The target is a phage tail assembly chaperone from Pasteurellaceae, or possibly one domain of it. Its binding site combined helical surfaces with neighbouring loops, and the binder was a 78-residue miniprotein with two helices. Every structure and outcome here reflects a computational view of the interface, not a laboratory measurement.

Target sequence: MTQATSILEQLGINLKNEVTIKINDKLDLTFKRDNSAYDEFLNSVTSDNKLVPTKDYLLAIVKPAQREALSELLQFSEIALAIVEKVDSAFKPSFELKIKN

Starting binder: SVERLGRLIRRLPDAAPELSALTSRFYRVLPEAGPGDRPGERELRRLKRETRRVRRYLLDVYDRADAEAAEVARAAAQ

Structure prediction before any mutation:
């Protein structure tokens, strides 16, 4: 545990298991990393079928207490794509080289 | 096993920027690709494949790091 954690820390790799996306000054949504749900999203999303896979993914990974609030936001199609972009970007592994300077 | 991890992480400085670029491109293409847009659909399929490849590499790095951590913990308990 300590050695492997140290290697990952030295490379600055951070694989977040939860991310919080600020929607506005009064609403933040918290999403849990779920690699199977993400793979299903990628399997399903196409140029002909964008919104249903996006909504399904976001609702599957949002904190359960916030699912209803998110569902109401997702009534607007352009919001689904904007949210999933923010969520996917926030889940990207951060990589910071531990460089002298 | 440490040697294999060392080889594996050599690609990491390239993989992180690659994933970032793929993600940015995917979310630029996705809203613009519509029904019947074969070039857009082709590009989306390419981006999905490449994203899976890079994500699988990153997950493999984490899996091997977890395995190495488990080995160290087991040895310390003895």
């Amino acid at each position: 545990m300590t050695q492997a954690t140290s290697i990952l820390e030295q490379l600055g790799i951070n694989l977040k298991n939860e991310v919080t996306i600020k929607i506005n000054d009064k609403l933040d949504l918290t999403f849990k990393r779920d690699n199977s749900a993400y793979d299903e999203f990628l399997n399903s999303v196409t140029s002909d079928n964008k919104l249903v896979p996006t909504k399904d993914y976001l609702l599957a990974i949002v904190k359960p207490a916030q699912r209803e609030a998110l569902s109401e936001l997702l009534q607007f199609s352009e919001i689904a794509l904007a949210i999933v972009e923010k969520v996917d970007s926030a889940f990207k592994p951060s990589f910071e080289l531990k460089i002298k300077n | 096993s440490v040697e294999r991890l060392g080889r594996l992480i050599r690609r990491l400085p390239d993989a992180a920027p690659e994933l970032s670029a793929l993600t940015s491109r995917f979310y630029r293409v996705l809203p613009e690709a519509g029904p019947g847009d074969r070039p857009g659909e082709r590009e989306l399929r390419r981006l999905k494949r490449e994203t899976r490849r890079v994500r699988r590499y990153l997950l493999d790095v984490y899996d091997r790091a977890d395995a190495e951590a488990a080995e160290v913990a087991r040895a310390a308990a003895q």

At the start, the binder's first helix lay against target residues including Phe95, Asp88 and Phe41. Its second ran past the target's Ser47, Leu42, Tyr38 and Leu8. All changes were made in the binder, each time on the best design so far.

## Round 1: Leu30 and Glu68

The first variant was p.Leu30Tyr + p.Glu68Pro. Leu30, in the first helix, packed against the target's Val45, Lys50 and Leu81, and its backbone hydrogen-bonded to Lys50. Glu68, in the second, had no lasting contact. Following these changes, the binder was predicted to bind far less tightly, and both were dropped. No reliable pose emerged. Tyrosine may have crowded the leucine's site, or proline may have broken the helix.

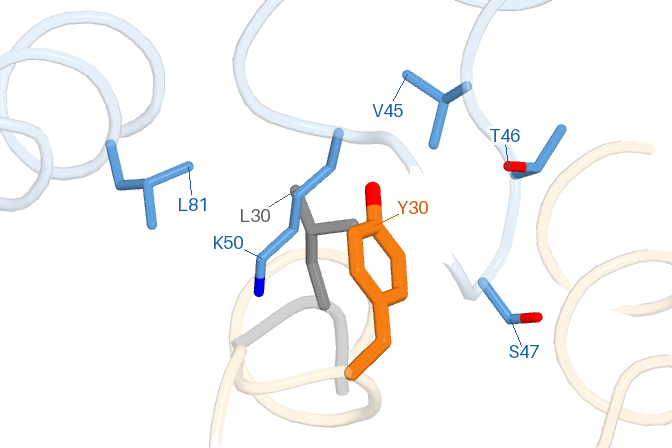
The p.Leu30Tyr site, with the old side chain gray, the new one orange, and target residues including Val45, Lys50 and Leu81 blue. Here and below, any dashes link polar atoms that lie close in one sampled model; only those that persist from model to model count as bonds in the text.

## Round 2: Leu12

The change p.Leu12Phe enlarged a first-helix residue resting on the target's Ile13 and Phe95. With it, the modelled binder gripped much worse, so leucine stayed. The complex could not be placed with confidence. Both side chains are hydrophobic, which suggests that the rigid ring was the wrong size or shape.

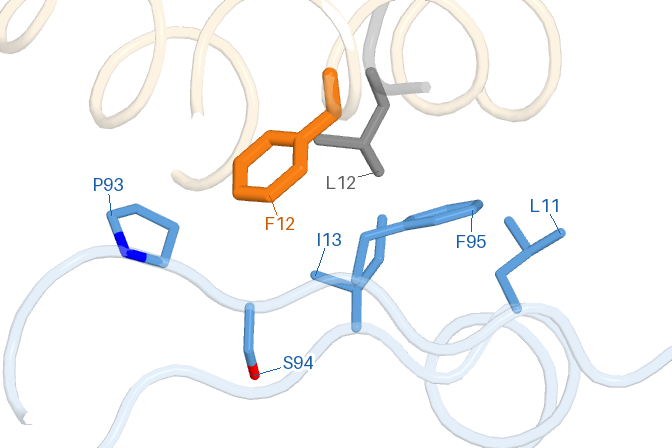
The p.Leu12Phe change near target Leu11, Ile13 and Phe95.

## Round 3: Arg52

In the second helix, p.Arg52Ala removed a side chain that packed against the target's Leu42 and hydrogen-bonded to its Asn43 and Asp39 backbone. The change left the predicted interaction about as strong and was not kept. Alanine only grazed Leu42, but the binder's Lys48 now met Asn43 and its Phe26 met target Val45. The arginine's bonds were apparently dispensable, perhaps because water competes well for exposed polar groups.

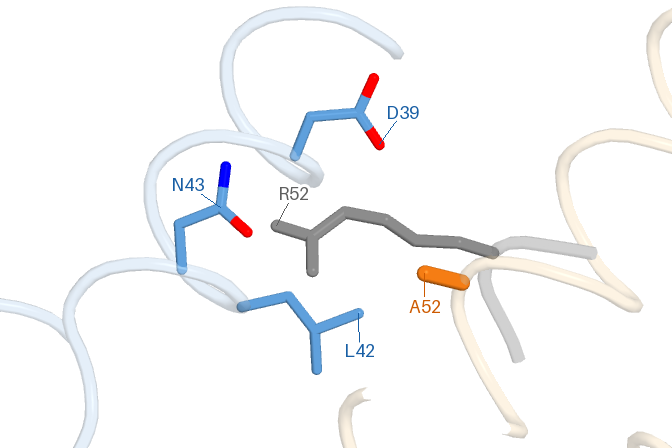
The p.Arg52Ala change beside target Asp39, Leu42 and Asn43.

## Round 4: Ala33 and Lys48

Next came p.Ala33Ile + p.Lys48Arg. Ala33, in the connecting loop, touched target Ser47 and made a backbone hydrogen bond to target Lys50. Lys48, in the second helix, lay against target Leu42 and bonded to the backbones of Leu42 and Val45. The pair was predicted to make a far looser binder and was discarded. Both new residues kept these contacts, while the binder's Leu44 slid from Ser47 to target Val45 and Thr46. The added bulk may have shifted the fit, though the contacts do not explain so large a loss.

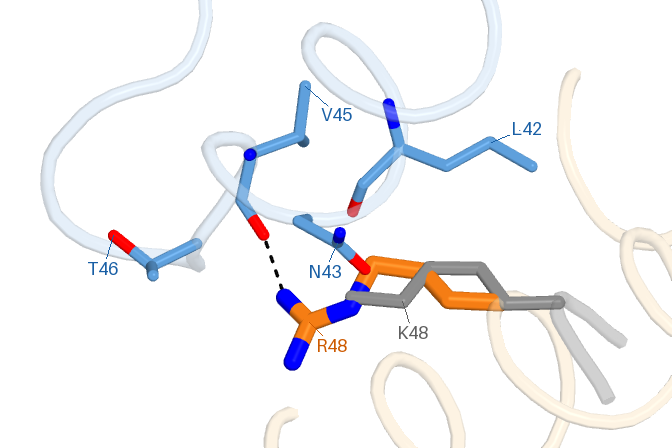
The p.Lys48Arg change with target Leu42, Asn43, Val45 and Thr46.

## Round 5: Pro13

The change p.Pro13Ile replaced a first-helix proline that leaned on the target's Phe95. Following it, the binder was expected to bind more tightly, and this became the best design so far. Isoleucine kept the Phe95 contact. Farther off, the binder's Arg56 formed a salt bridge with target Asp39, and its Val72 reached target Ile7. Isoleucine probably helped by restoring the backbone hydrogen-bond donor that proline lacks, steadying the helix while offering the aromatic ring a hydrophobic partner.

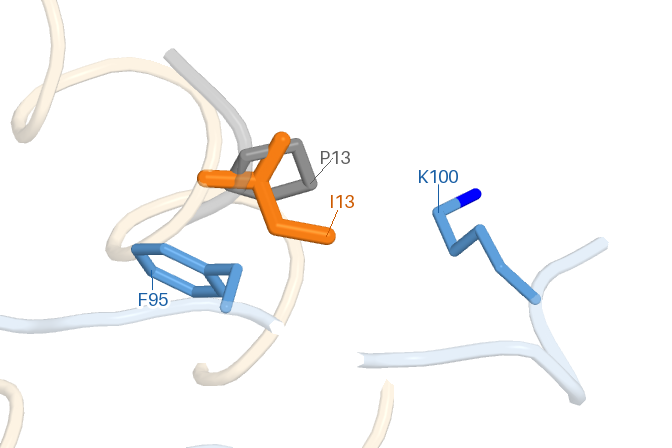
The p.Pro13Ile change with target Phe95 and Lys100.

## Round 6: Arg52

With Ile13 in the binder, p.Arg52Met replaced the arginine that touched target Leu42 and hydrogen-bonded to target Asn43. The modelled binder gripped about the same, and arginine was retained. Methionine lay across the target's Asp39, Leu42 and Asn43 without the hydrogen bond. Together with the alanine result, this implied that position 52 needed neither charge nor length.

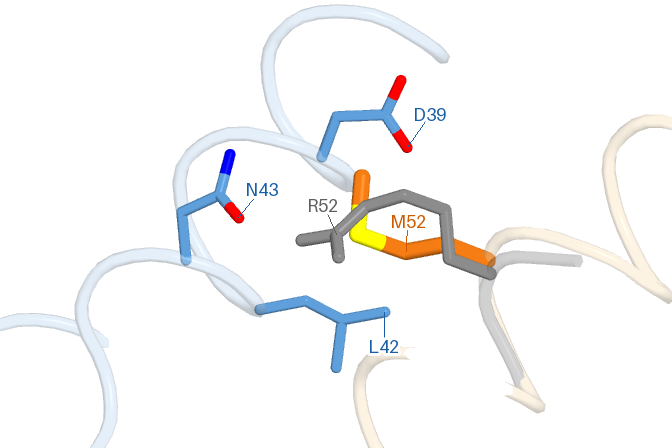
The p.Arg52Met change beside target Asp39, Leu42 and Asn43.

## Round 7: Glu50 and Arg55

Both changes in p.Glu50Gly + p.Arg55Tyr lay in the second helix. Glu50 had no lasting contact. Arg55 packed against the target's Tyr38 and hydrogen-bonded to its Asn35, but sat near its positively charged Arg33. The pair strengthened the predicted interaction and was carried forward.

Tyr55 kept both contacts and hydrogen-bonded to Arg33 as well, while Gly50 still had no steady partner. Elsewhere, the binder's Ile13 reached target Leu97, its Thr23 bonded to target Lys92, and its Thr51 met Tyr38. Trading charge repulsion for a hydrogen bond is the likeliest explanation, although neither change was tested alone.

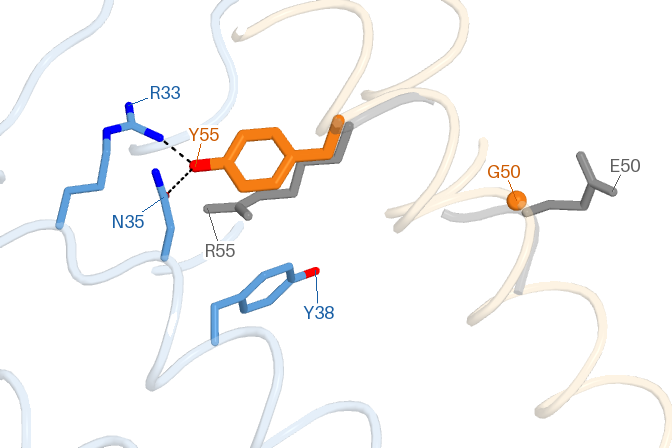
The p.Arg55Tyr and p.Glu50Gly changes, shown with target Arg33, Asn35 and Tyr38.

## Round 8: Leu44 and Asp66

In p.Leu44Ile + p.Asp66Glu, the old residues sat far apart on the second helix, Leu44 against target Ser47 and Asp66 just brushing target Ser6 and Leu8. The pair was predicted to make the binder neither tighter nor looser and was set aside. Ile44 still met Ser47, and the longer Glu66 packed against Leu8. Both substitutions preserved the original chemistry, which probably explains the tolerance.

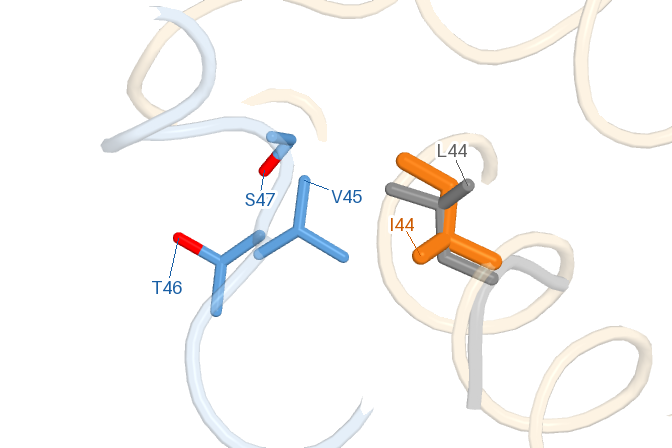
The p.Leu44Ile change beside target Val45, Thr46 and Ser47.

## Round 9: Thr51 and Ala70

The variant p.Thr51Ile + p.Ala70Arg also altered the second helix, where Thr51 rested on target Tyr38 and Ala70 had no regular partner. Following these changes, predicted binding was about as tight as in the best design so far, and neither was adopted. Ile51 kept the Tyr38 contact and Arg70 found none, while the binder's Phe26 lost target Phe41. Threonine and isoleucine both branch near the backbone, so they may have filled the space similarly.

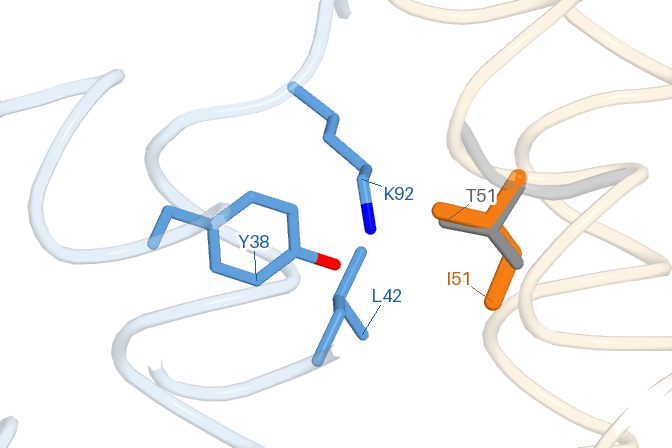
The p.Thr51Ile change with target Tyr38, Leu42 and Lys92.

## Round 10: Thr51 and Asp66

The pair p.Thr51Glu + p.Asp66Trp replaced the threonine on target Tyr38 and the aspartate at the edge of target Ser6 and Leu8. With these changes, the modelled binder gripped far worse, and both were rejected. There was no dependable pose to inspect. Glutamate may have buried a charge against Tyr38, or tryptophan may have been too bulky near Leu8.

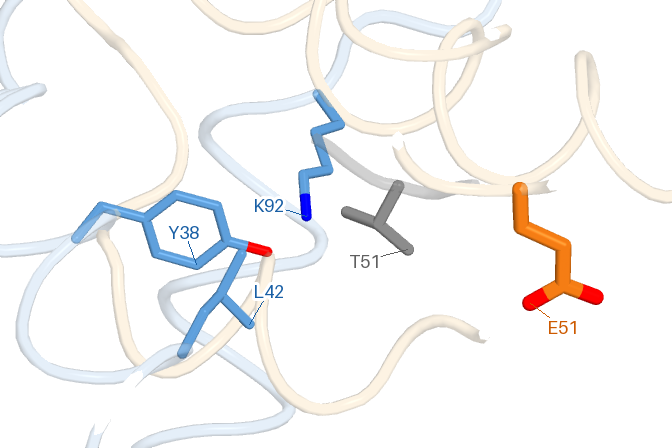
The p.Thr51Glu variant laid onto the earlier design's pose, with target Tyr38, Leu42 and Lys92.

## Round 11: Asp66

On its own, p.Asp66Glu lengthened the side chain that skimmed target Ser6 and Leu8. It left the computed interaction essentially unchanged, and aspartate stayed. Glutamate again packed against Leu8, while the binder's Thr23 lost its packing with target Lys92. An added contact at this edge seemed to count for little.

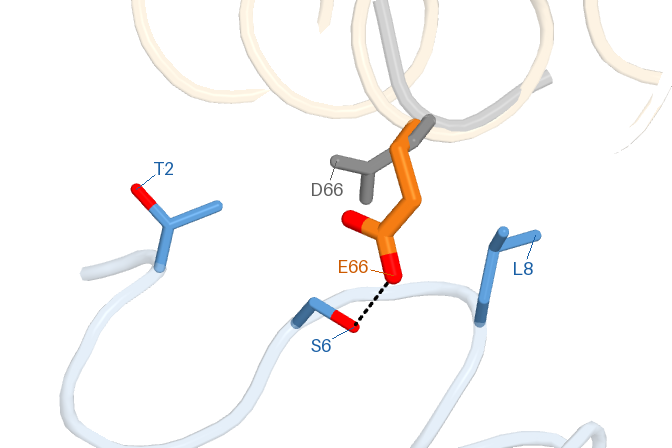
The p.Asp66Glu change near target Thr2, Ser6 and Leu8.

## Round 12: Glu32 and Gly36

The changes p.Glu32Gly + p.Gly36Asp fell at the end of the first helix and in the loop. Glu32 had only slight contact with target Lys50, as did Gly36 with target Asp48. The pair was predicted to make a much looser binder and was discarded. Gly32 still grazed Lys50, and Asp36 had no steady contact. Nearby, the binder's Ala33 lost its backbone bond to Lys50, and its Leu30 left target Val45. Moving a flexible glycine may have reshaped the turn, and Asp36 may also have been repelled by Asp48.

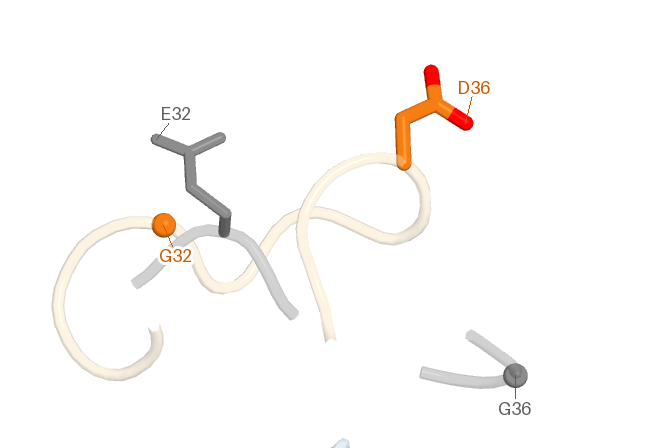
The p.Glu32Gly and p.Gly36Asp changes, with no target residue close enough to be drawn.

## Round 13: Leu19 and Leu44

In p.Leu19Phe + p.Leu44Met, one leucine lay in the first helix against target Lys92, the other in the second against target Ser47. Following these changes, the binder was expected to bind less tightly, so both leucines remained. Phe19 still met Lys92, but the binder's Thr23 lost its hold on that residue. Met44 spread over the target's Val45, Thr46 and Ser47. Either replacement could have displaced useful neighbouring contacts.

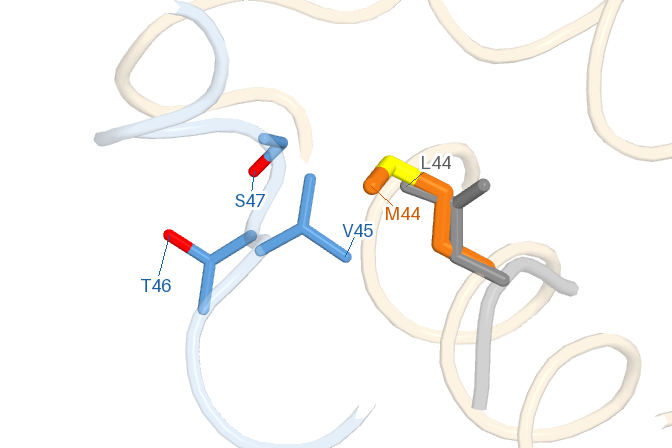
The p.Leu44Met change beside target Val45, Thr46 and Ser47.

## Round 14: Ala70

Tested alone, p.Ala70Arg replaced a second-helix residue with no steady target contact. With it, the modelled binder gripped about as well, and the change was not kept. Arginine also found no partner, probably remaining in solvent. A few distant contacts lapsed, including the bond from binder Tyr55 to target Asn35, without evident cost.

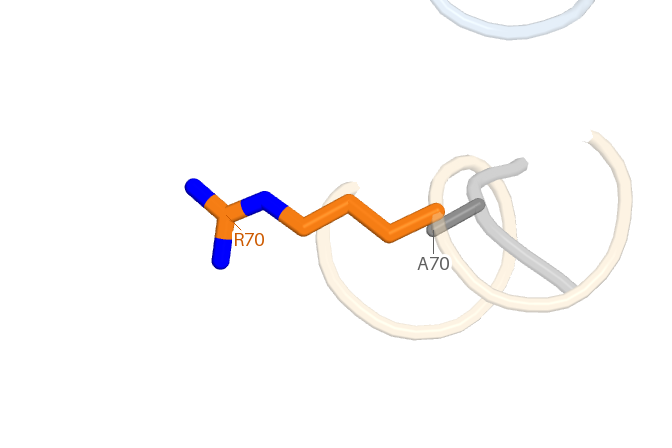
The p.Ala70Arg change, with no target residue close enough to be drawn.

## Round 15: Glu41

Early in the second helix, p.Glu41Ala removed hydrogen bonds to the side chain and backbone of target Ser47. The predicted interaction stayed about the same, and glutamate was retained. Alanine made only glancing contact with Ser47, and the binder's Phe26 gained target Val45. Like those of Arg52, these hydrogen bonds appeared to contribute little overall.

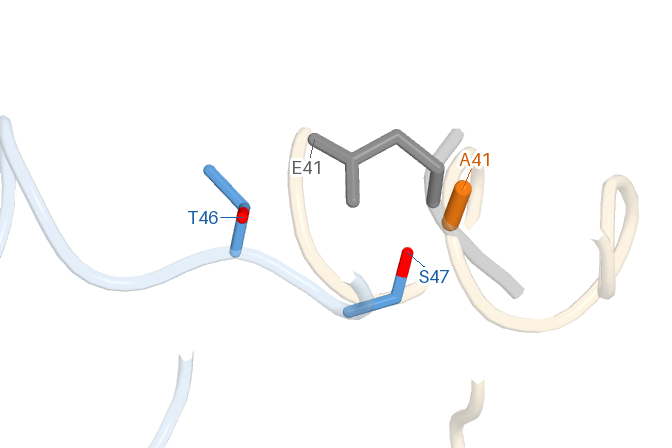
The p.Glu41Ala change near target Thr46 and Ser47.

## Round 16: Leu44

The change p.Leu44Gln made the residue resting on target Ser47 polar. It was predicted to make the binder looser and was not adopted. Glutamine packed against target Thr46 and hydrogen-bonded to the Ser47 backbone. However, the binder's Glu41 lost its own bond to that backbone and approached the like-charged target Asp48, while its Ala33 left Ser47. Since isoleucine had been tolerated, a branched hydrocarbon probably seated this loop better than the longer glutamine or methionine.

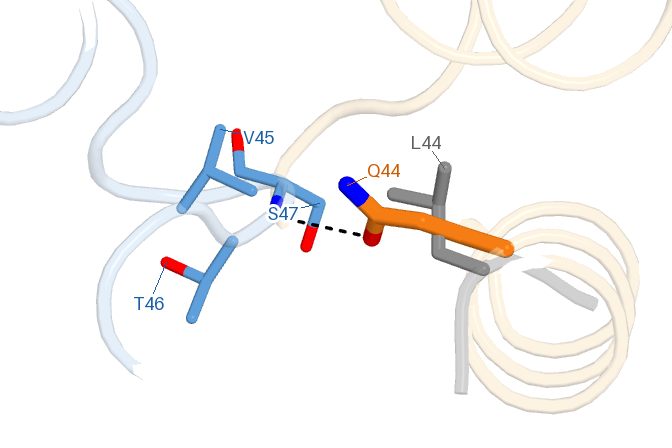
The p.Leu44Gln change beside target Val45, Thr46 and Ser47.

## What the predictions favor

The best design overall came from round 7. It carried p.Pro13Ile + p.Glu50Gly + p.Arg55Tyr and was predicted to bind more tightly than the starting binder, with a confidently modelled interface.

Final binder: SVERLGRLIRRLIDAAPELSALTSRFYRVLPEAGPGDRPGERELRRLKRGTRRVYRYLLDVYDRADAEAAEVARAAAQ

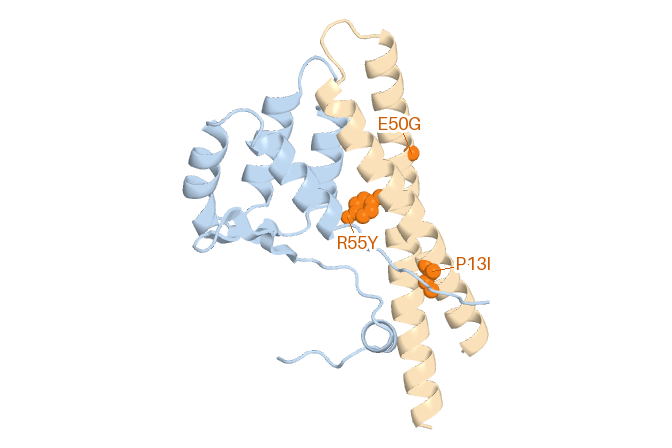
The final complex, with the target pale blue, the binder pale orange, and side chains that differ from the start shown as orange spheres.

The predictions favored a hydrophobic, helix-compatible residue at binder position 13, facing target Phe95 and Leu97, with leucine rather than phenylalanine at 12. At 55, tyrosine appeared to suit target Arg33, Asn35 and Tyr38 by combining a ring with an uncharged hydrogen-bonding group, though it arrived together with Gly50. Leucine or isoleucine fitted at 44, and threonine or isoleucine at 51.

The binder's Leu30, Pro31 and Ala33 held target Lys50 through backbone hydrogen bonds, and its Lys48 bonded to the target backbone at Leu42 and Val45. Two untested binder tyrosines also made broad contacts, Tyr27 with target Val84, Glu85 and Asp88, and Tyr62 with target Leu8, Ile13 and Leu15. Binder positions 41, 52 and 70 tolerated the substitutions tried, and 66 accepted either acidic residue.

The predictions argued against glutamine at 44. On the less certain evidence of paired changes, they also discouraged extra bulk at 19, 30, 33, 48 or 66, methionine at 44, a charge at 51, proline at 68, and moving the glycine in the turn between the helices.